Mutating a minibinder against a Francisella helix-turn-helix protein

The target, a helix-turn-helix family protein from Francisella, possibly just one domain of it: MGITKLTKEFIETRMAELKIKQSHIVSQTGNSKSAISNWVNGVSEPKGQELFRFLKALKLSLIDGEIVKNDYAGIEVPVISTSELNSKSIVDATDSYATREKDVEFIISVNTHNFLFPFGSKLYIKRFNGKEDFKNNMFVVVEDDNKKLKIAKLTFFNESYYISHNSDLTAVELKNIKYKISLVKL

The starting binder, 65 residues long: EVYIRPHYDEEGDYVEIFLPDNLDIPVDPADLSDEDLEKVLAFLKQQFPDVYERFVEYLRRYRRR

This is the structural model for those sequences.
């Protein structure tokens, strides 16, 4: 069961469950002892990347506004929502999701209507390794010069590779395709 | 919750379907709940129409309901 806010009681209970102390959290996050103490005791709240690191140290994930335990969930990866694709890059992601799916680089959470994939779905993204990974009509994720992500369909047609992300076809070289969609949670 | 892994093949695209408790062993589409099956079929109809047609035929033959 998830919670929407970290409380002192929840954090202390979680630390007891994991058999860890504040010094472990200091080590895992790289934050100061005073910052960790303030967060654990509810004096202040971590934000942004500090929240991500704090949750990771407690083996927690932030999913759709809820904080959930990820003891069985595998490795945490960054999450970017479809509403953020034009304004945020992977390195700026503040959300995370734990997954047992191997080799996942990040997840795209579909939170806009009329997107290529159903509202509420999650797209699991792996690295695209060039020609050996190519399959006609596969979905890929391209990164532009500004590190912004676009979802596209990759096709081979008339001796050239193309991507489409609307009705437009754009010629592309495979070396410029960095990611592929490998799994879809509905 | 249900997960779909697409596979792209020259002889025909297909998908594997998984449930949350095991992402390693796919489930038989005929055994899905009505709710999960509805989600899968809507997705396939939109994104993988040739797979959708084969799924509908398979379900007609093998789903007991």
């Amino acid at each position: 069961m998830g919670i929407t806010k970290l409380t002192k009681e929840f954090i202390e209970t979680r630390m007891a469950e994991l058999k860890i102390k504040q010094s472990h959290i200091v080590s895992q996050t790289g934050n100061s002892k005073s910052a960790i103490s303030n967060w654990v005791n509810g004096v202040s709240e971590p934000k942004g990347q500090e929240l991500f690191r704090f949750l990771k140290a407690l083996k927690l994930s932030l999913i759709d506004g809820e904080i959930v335990k990820n003891d069985y969930a595998g490795i945490e990866v960054p999450v970017i929502s479809t509403s953020e694709l034009n304004s945020k890059s992977i390195v700026d992601a503040t959300d995370s999701y734990a997954t047992r799916e191997k080799d996942v680089e990040f997840i795209i959470s579909v939170n806009t209507h009329n997107f290529l994939f159903p509202f509420g779905s999650k797209l699991y993204i792996k690295r695209f390794n060039g020609k050996e990974d190519f399959k006609n009509n596969m979905f890929v994720v391209v990164e532009d010069d500004n590190k912004k992500l676009k979802i596209a369909k990759l096709t081979f047609f008339n001796e050239s590779y193309y991507i489409s992300h609307n009705s437009d076809l754009t010629a592309v070289e495979l070396k410029n395709i960095k990611y592929k969609i490998s799994l879809v949670k509905l | 919750e249900v997960y779909i892994r697409p596979h792209y093949d020259e002889e025909g695209d297909y998908v594997e379907i998984f449930l949350p408790d095991n992402l390693d062993i796919p489930v038989d589409p005929a055994d899905l709940s009505d709710e999960d099956l509805e989600k899968v079929l809507a997705f396939l109809k939109q994104q993988f129409p040739d797979v959708y047609e084969r799924f509908v035929e398979y379900l007609r033959r093998y789903r007991r309901r």

The site centers on the target's C-terminal stretch, Ser182 to Leu186. The binder's first strand runs alongside it, making backbone hydrogen bonds to Val184 and Leu186. Phe43, Gln47 and Phe48, in and just after the binder's helix, cover a neighboring hydrophobic patch that includes the target's Leu116, Phe117, Pro118 and Phe139. All structures here, and all verdicts on whether binding gains, loses or holds, come from computation rather than measurement.

Round 1 tries Tyr3Arg/Ile4Gln, which is expected to hurt badly. The binder's Tyr3 originally rests against the target's Tyr124, Leu183 and Lys185, while Ile4 bonds to the Val184 backbone and touches Leu186. The variant has no reliable placement. Losing hydrophobic surface and putting a positive charge near Lys185 are both plausible causes.

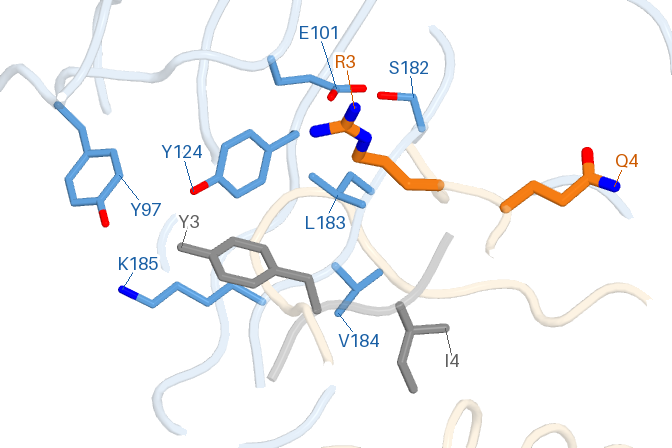
Tyr3Arg/Ile4Gln overlaid on the earlier pose near target Tyr124, Leu183 and Lys185, with old side chains gray, new ones orange and target residues blue. Throughout, dashed lines are the polar contacts of just the one model drawn; the text follows the consensus of the predictions, so the two can differ.

In round 2, Tyr8Leu is computed to be unfavorable. Tyrosine in this binder loop lies against the target's Lys135, Asn137 and Met138. Leucine keeps two of those partners but loses Asn137, suggesting that the longer, flatter side chain covers this partly polar surface better.

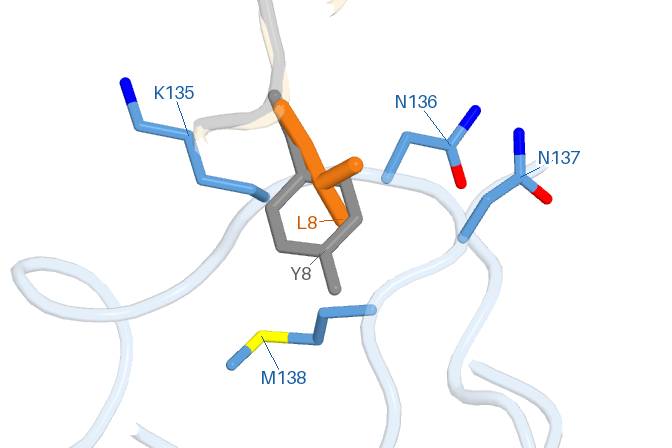
Tyr8Leu beside target Lys135, Asn137 and Met138.

Round 3, Arg5Tyr/Phe48Ile, is far less likely to bind, by the model. Arg5 normally forms a salt bridge with the target's Glu101 and leans on Leu183, while Phe48 contacts Phe139. Tyrosine cannot supply the charge, nor isoleucine the ring, but the predicted pose is too uncertain to show which matters.

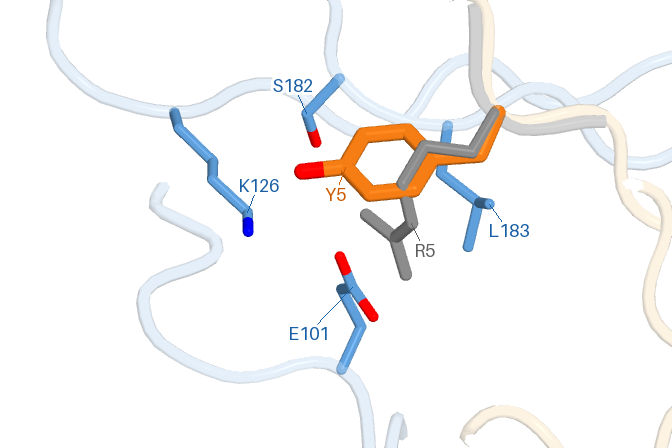
Arg5Tyr overlaid on the earlier pose near target Glu101, Lys126 and Leu183.

Val2Phe/Asp21Leu, in round 4, is computed to be strongly unfavorable. Phe2 retains valine's backbone bond and packing with the target's Leu186. In a binder loop, Asp21 only grazes the target's Arg100, whereas Leu21 touches the target's Ile3 and bonds through its backbone to Glu66. These contacts do not explain the drop.

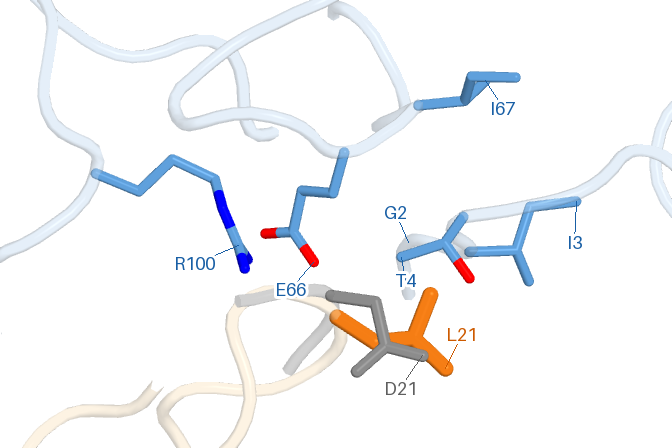
Asp21Leu with target Ile3, Glu66 and Arg100.

Round 5 brings Ile4Leu/Arg5Lys, and the pair is expected to hurt a great deal. Leu4 keeps the contacts with the target's Val184 and Leu186. Lys5 loses the Glu101 salt bridge and merely brushes Ser182 and Leu183. Arginine's longer reach may be needed, although leucine, which favors strands less than isoleucine does, could share the blame.

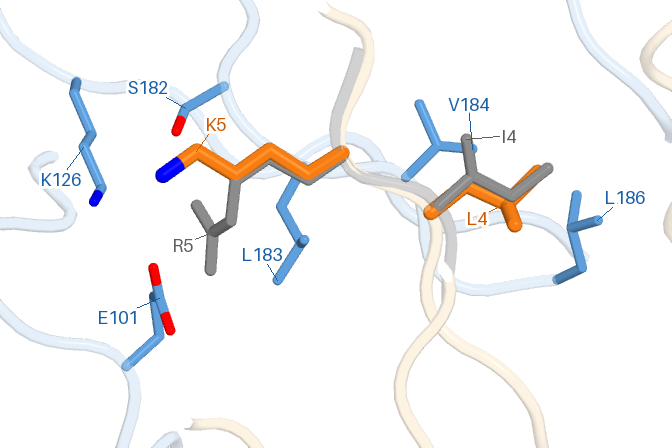
Ile4Leu/Arg5Lys with target Glu101, Leu183, Val184 and Leu186.

With Phe48Arg in round 6, the model makes binding less likely. The ring's contact with the target's Phe139 disappears, and arginine finds no lasting partner. The binder shifts, bringing its Pro6 onto Val184 but pulling its Tyr8 off Lys135 and Met138. The aromatic pairing therefore seems to help hold the pose.

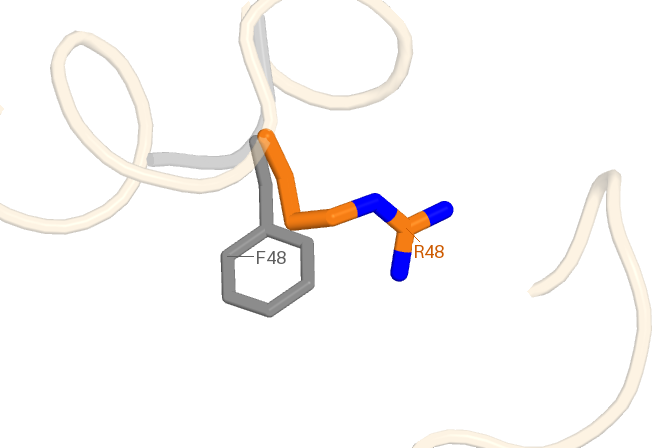
Phe48Arg, with no target residue close enough to be drawn.

Round 7 tests Phe18Tyr, which is expected to make little difference. Phe18, on the binder's second strand, only skims the target's Leu183, and tyrosine makes no consistent contact, so there is apparently little to lose. The starting sequence remains the best design so far.

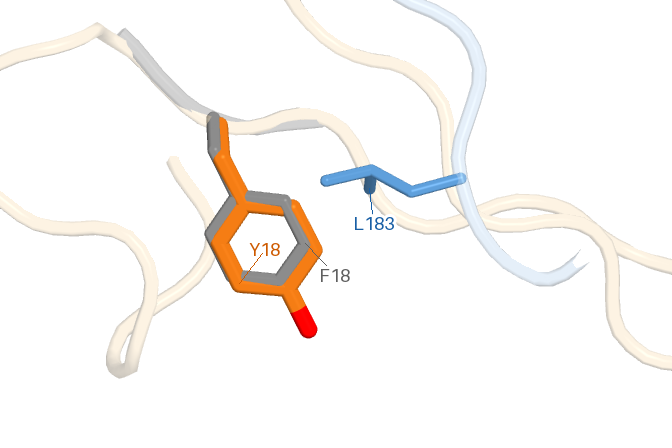
Phe18Tyr near target Leu183.

In round 8, Ile4Trp is computed to be very unfavorable. Tryptophan keeps the backbone bond to the target's Val184 and packs against Phe117, Phe139 and Val184, but leaves Leu186. The binder moves, and its loop at residues 21 to 23 picks up the target's Leu62 and Phe52. The large ring probably cannot fit without displacing the binder, and the added contacts do not compensate.

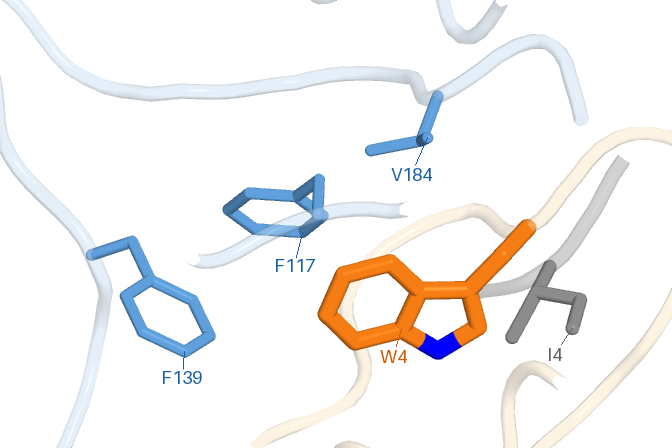
Ile4Trp against target Phe117, Phe139 and Val184.

Round 9's Tyr8Val/Asp24Glu leaves the binder much less likely to bind, by the model. No trustworthy pose emerges. Since the binder's Asp24 has no stable target contact to begin with, shortening Tyr8 is the likelier cause, in line with round 2, though the two mutations are not separated here.

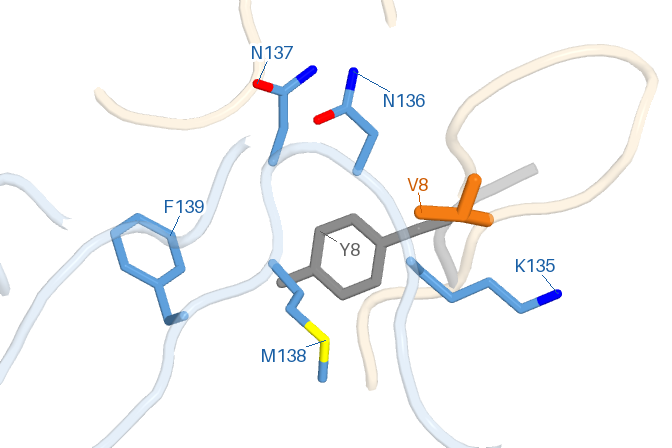
Tyr8Val overlaid on the earlier pose near target Lys135, Asn137 and Met138.

Round 10 combines Ile4Val/Phe43Trp, which is expected to help. Val4 preserves the strand's contacts with the target's Val184 and Leu186. Like phenylalanine, Trp43 sits on Phe117, Pro118 and Leu186, but it also reaches Phe139 and hydrogen bonds to the Leu116 backbone, something its ring NH makes possible. The binder's Gln47 gains a bond to the Phe115 backbone, while Val2 stops packing against Leu186. The smaller valine may leave room for the larger ring, but neither mutation is tested alone. This becomes the best design so far, and both are carried forward.

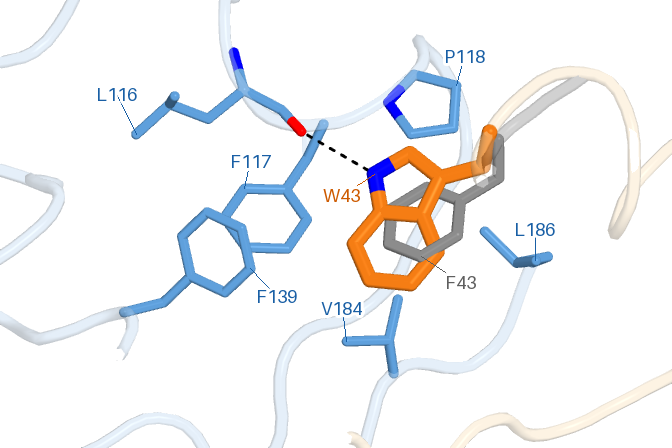
Phe43Trp with target Leu116, Phe117, Pro118, Phe139 and Leu186.

Asp21Gly, in round 11, is computed to be favorable. Asp21 by now lies against the target's Phe52, whereas glycine makes a backbone-to-backbone hydrogen bond with Asp64. The binder's Tyr3 adds hydrogen bonds to Tyr97 and the Asp64 backbone, and Phe18 settles onto Leu183. Glycine's flexibility, or the removal of a negative charge near Asp64 and Glu66, may let the loop approach. Gly21 joins Val4 and Trp43 in the best design so far.

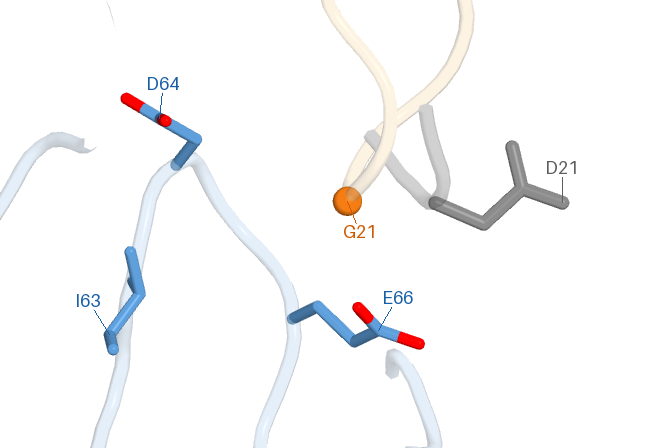
Asp21Gly near target Ile63, Asp64 and Glu66.

Round 12 tries Pro20Ser, with predicted binding essentially unchanged. Proline touches the target's Thr4 and Gly65, and serine only Gly65. The Tyr3 bond to Tyr97, the Gly21 bond to Asp64 and the binder's Leu23 contact with Leu183 also go, so these seem dispensable. Proline stays.

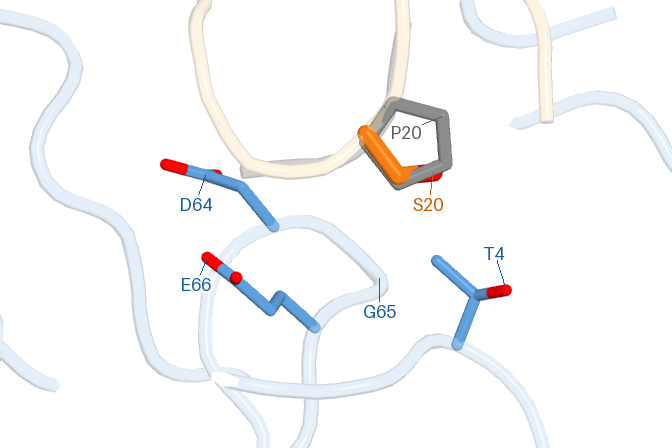
Pro20Ser beside target Thr4 and Gly65.

For round 13, Glu1Gln is computed to be about neutral. The binder's first residue still lies against the target's Lys185, with a hydrogen bond replacing the salt bridge. A polar partner appears sufficient at this chain end, and Glu1 is retained.

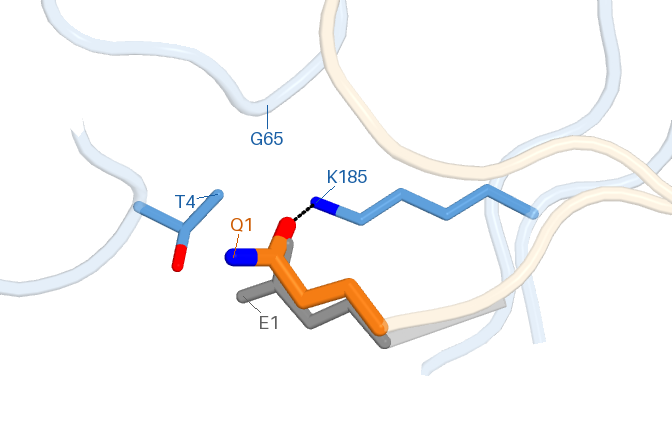
Glu1Gln next to target Lys185.

Phe18Leu, in round 14, is expected neither to help nor to hurt appreciably. Packing against the target's Leu183 fades to a light touch, and Gly21 loses its bond to Asp64. As in round 12, that bond alone seems not to account for glycine's benefit. Phe18 is kept.

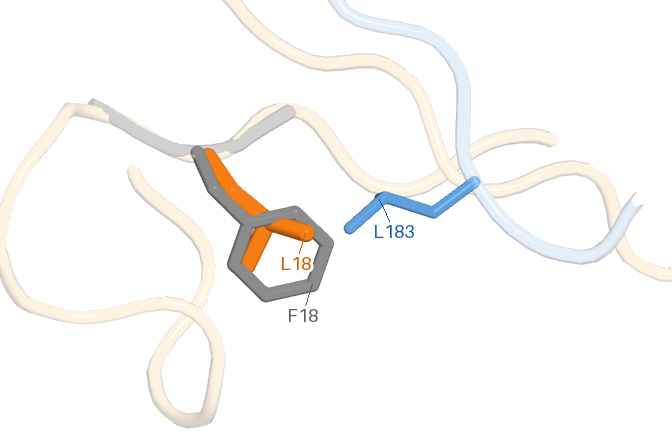
Phe18Leu near target Leu183.

Round 15 pairs Tyr3Asp/Phe48Ser, and the result is far less likely to bind, by the model. Asp3 stays on the target's Leu183 and forms a salt bridge with Lys185, but gives up Tyr124, Tyr97 and Asp64. Ser48 loses Phe139. The binder's Phe18, Pro20 and Gly21 also lose contacts, while Leu23 finds Glu101 and Gln47 finds Lys153. The new charge pair evidently cannot offset the removal of two rings, whose separate costs are unknown.

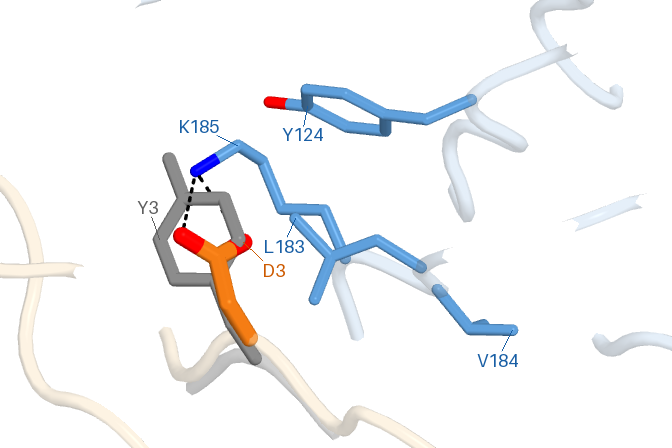
Tyr3Asp with target Tyr124, Leu183 and Lys185.

The best design overall is Ile4Val/Asp21Gly/Phe43Trp, which has a confidently modelled interface and is predicted to be far more likely to bind than the start: EVYVRPHYDEEGDYVEIFLPGNLDIPVDPADLSDEDLEKVLAWLKQQFPDVYERFVEYLRRYRRR

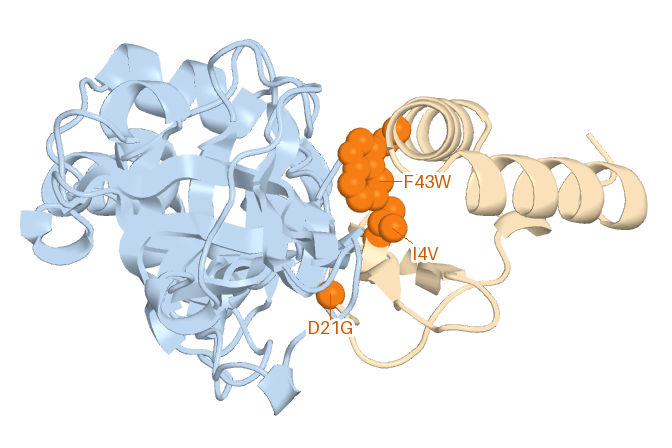
The final complex, with the target pale blue, the binder pale orange and side chains that differ from the start as orange spheres.

For this target, the predictions favor a binder strand paired with the backbone of Val184 and Leu186. On that strand, they favor tyrosine at position 3 against Tyr124, Leu183 and Lys185, a compact beta-branched residue at 4, and arginine at 5 reaching Glu101. The evidence for positions 3 and 5 comes only from paired mutations. Over the target's hydrophobic patch, they favor tryptophan at 43, together with valine at 4, and phenylalanine at 48 against Phe139. In the binder's loops, they favor tyrosine at 8 across Lys135, Asn137 and Met138, and glycine at 21 beside Asp64.

Binder positions 1, 18 and 20 tolerate the substitutions tried. The predictions argue against a bulky ring at 4, a smaller aliphatic side chain at 8, and trading the aromatic residues at 3 and 48 for charged or polar ones. They also warn against judging a mutation by its added contacts alone, since several variants gain partners and are still expected to bind less well.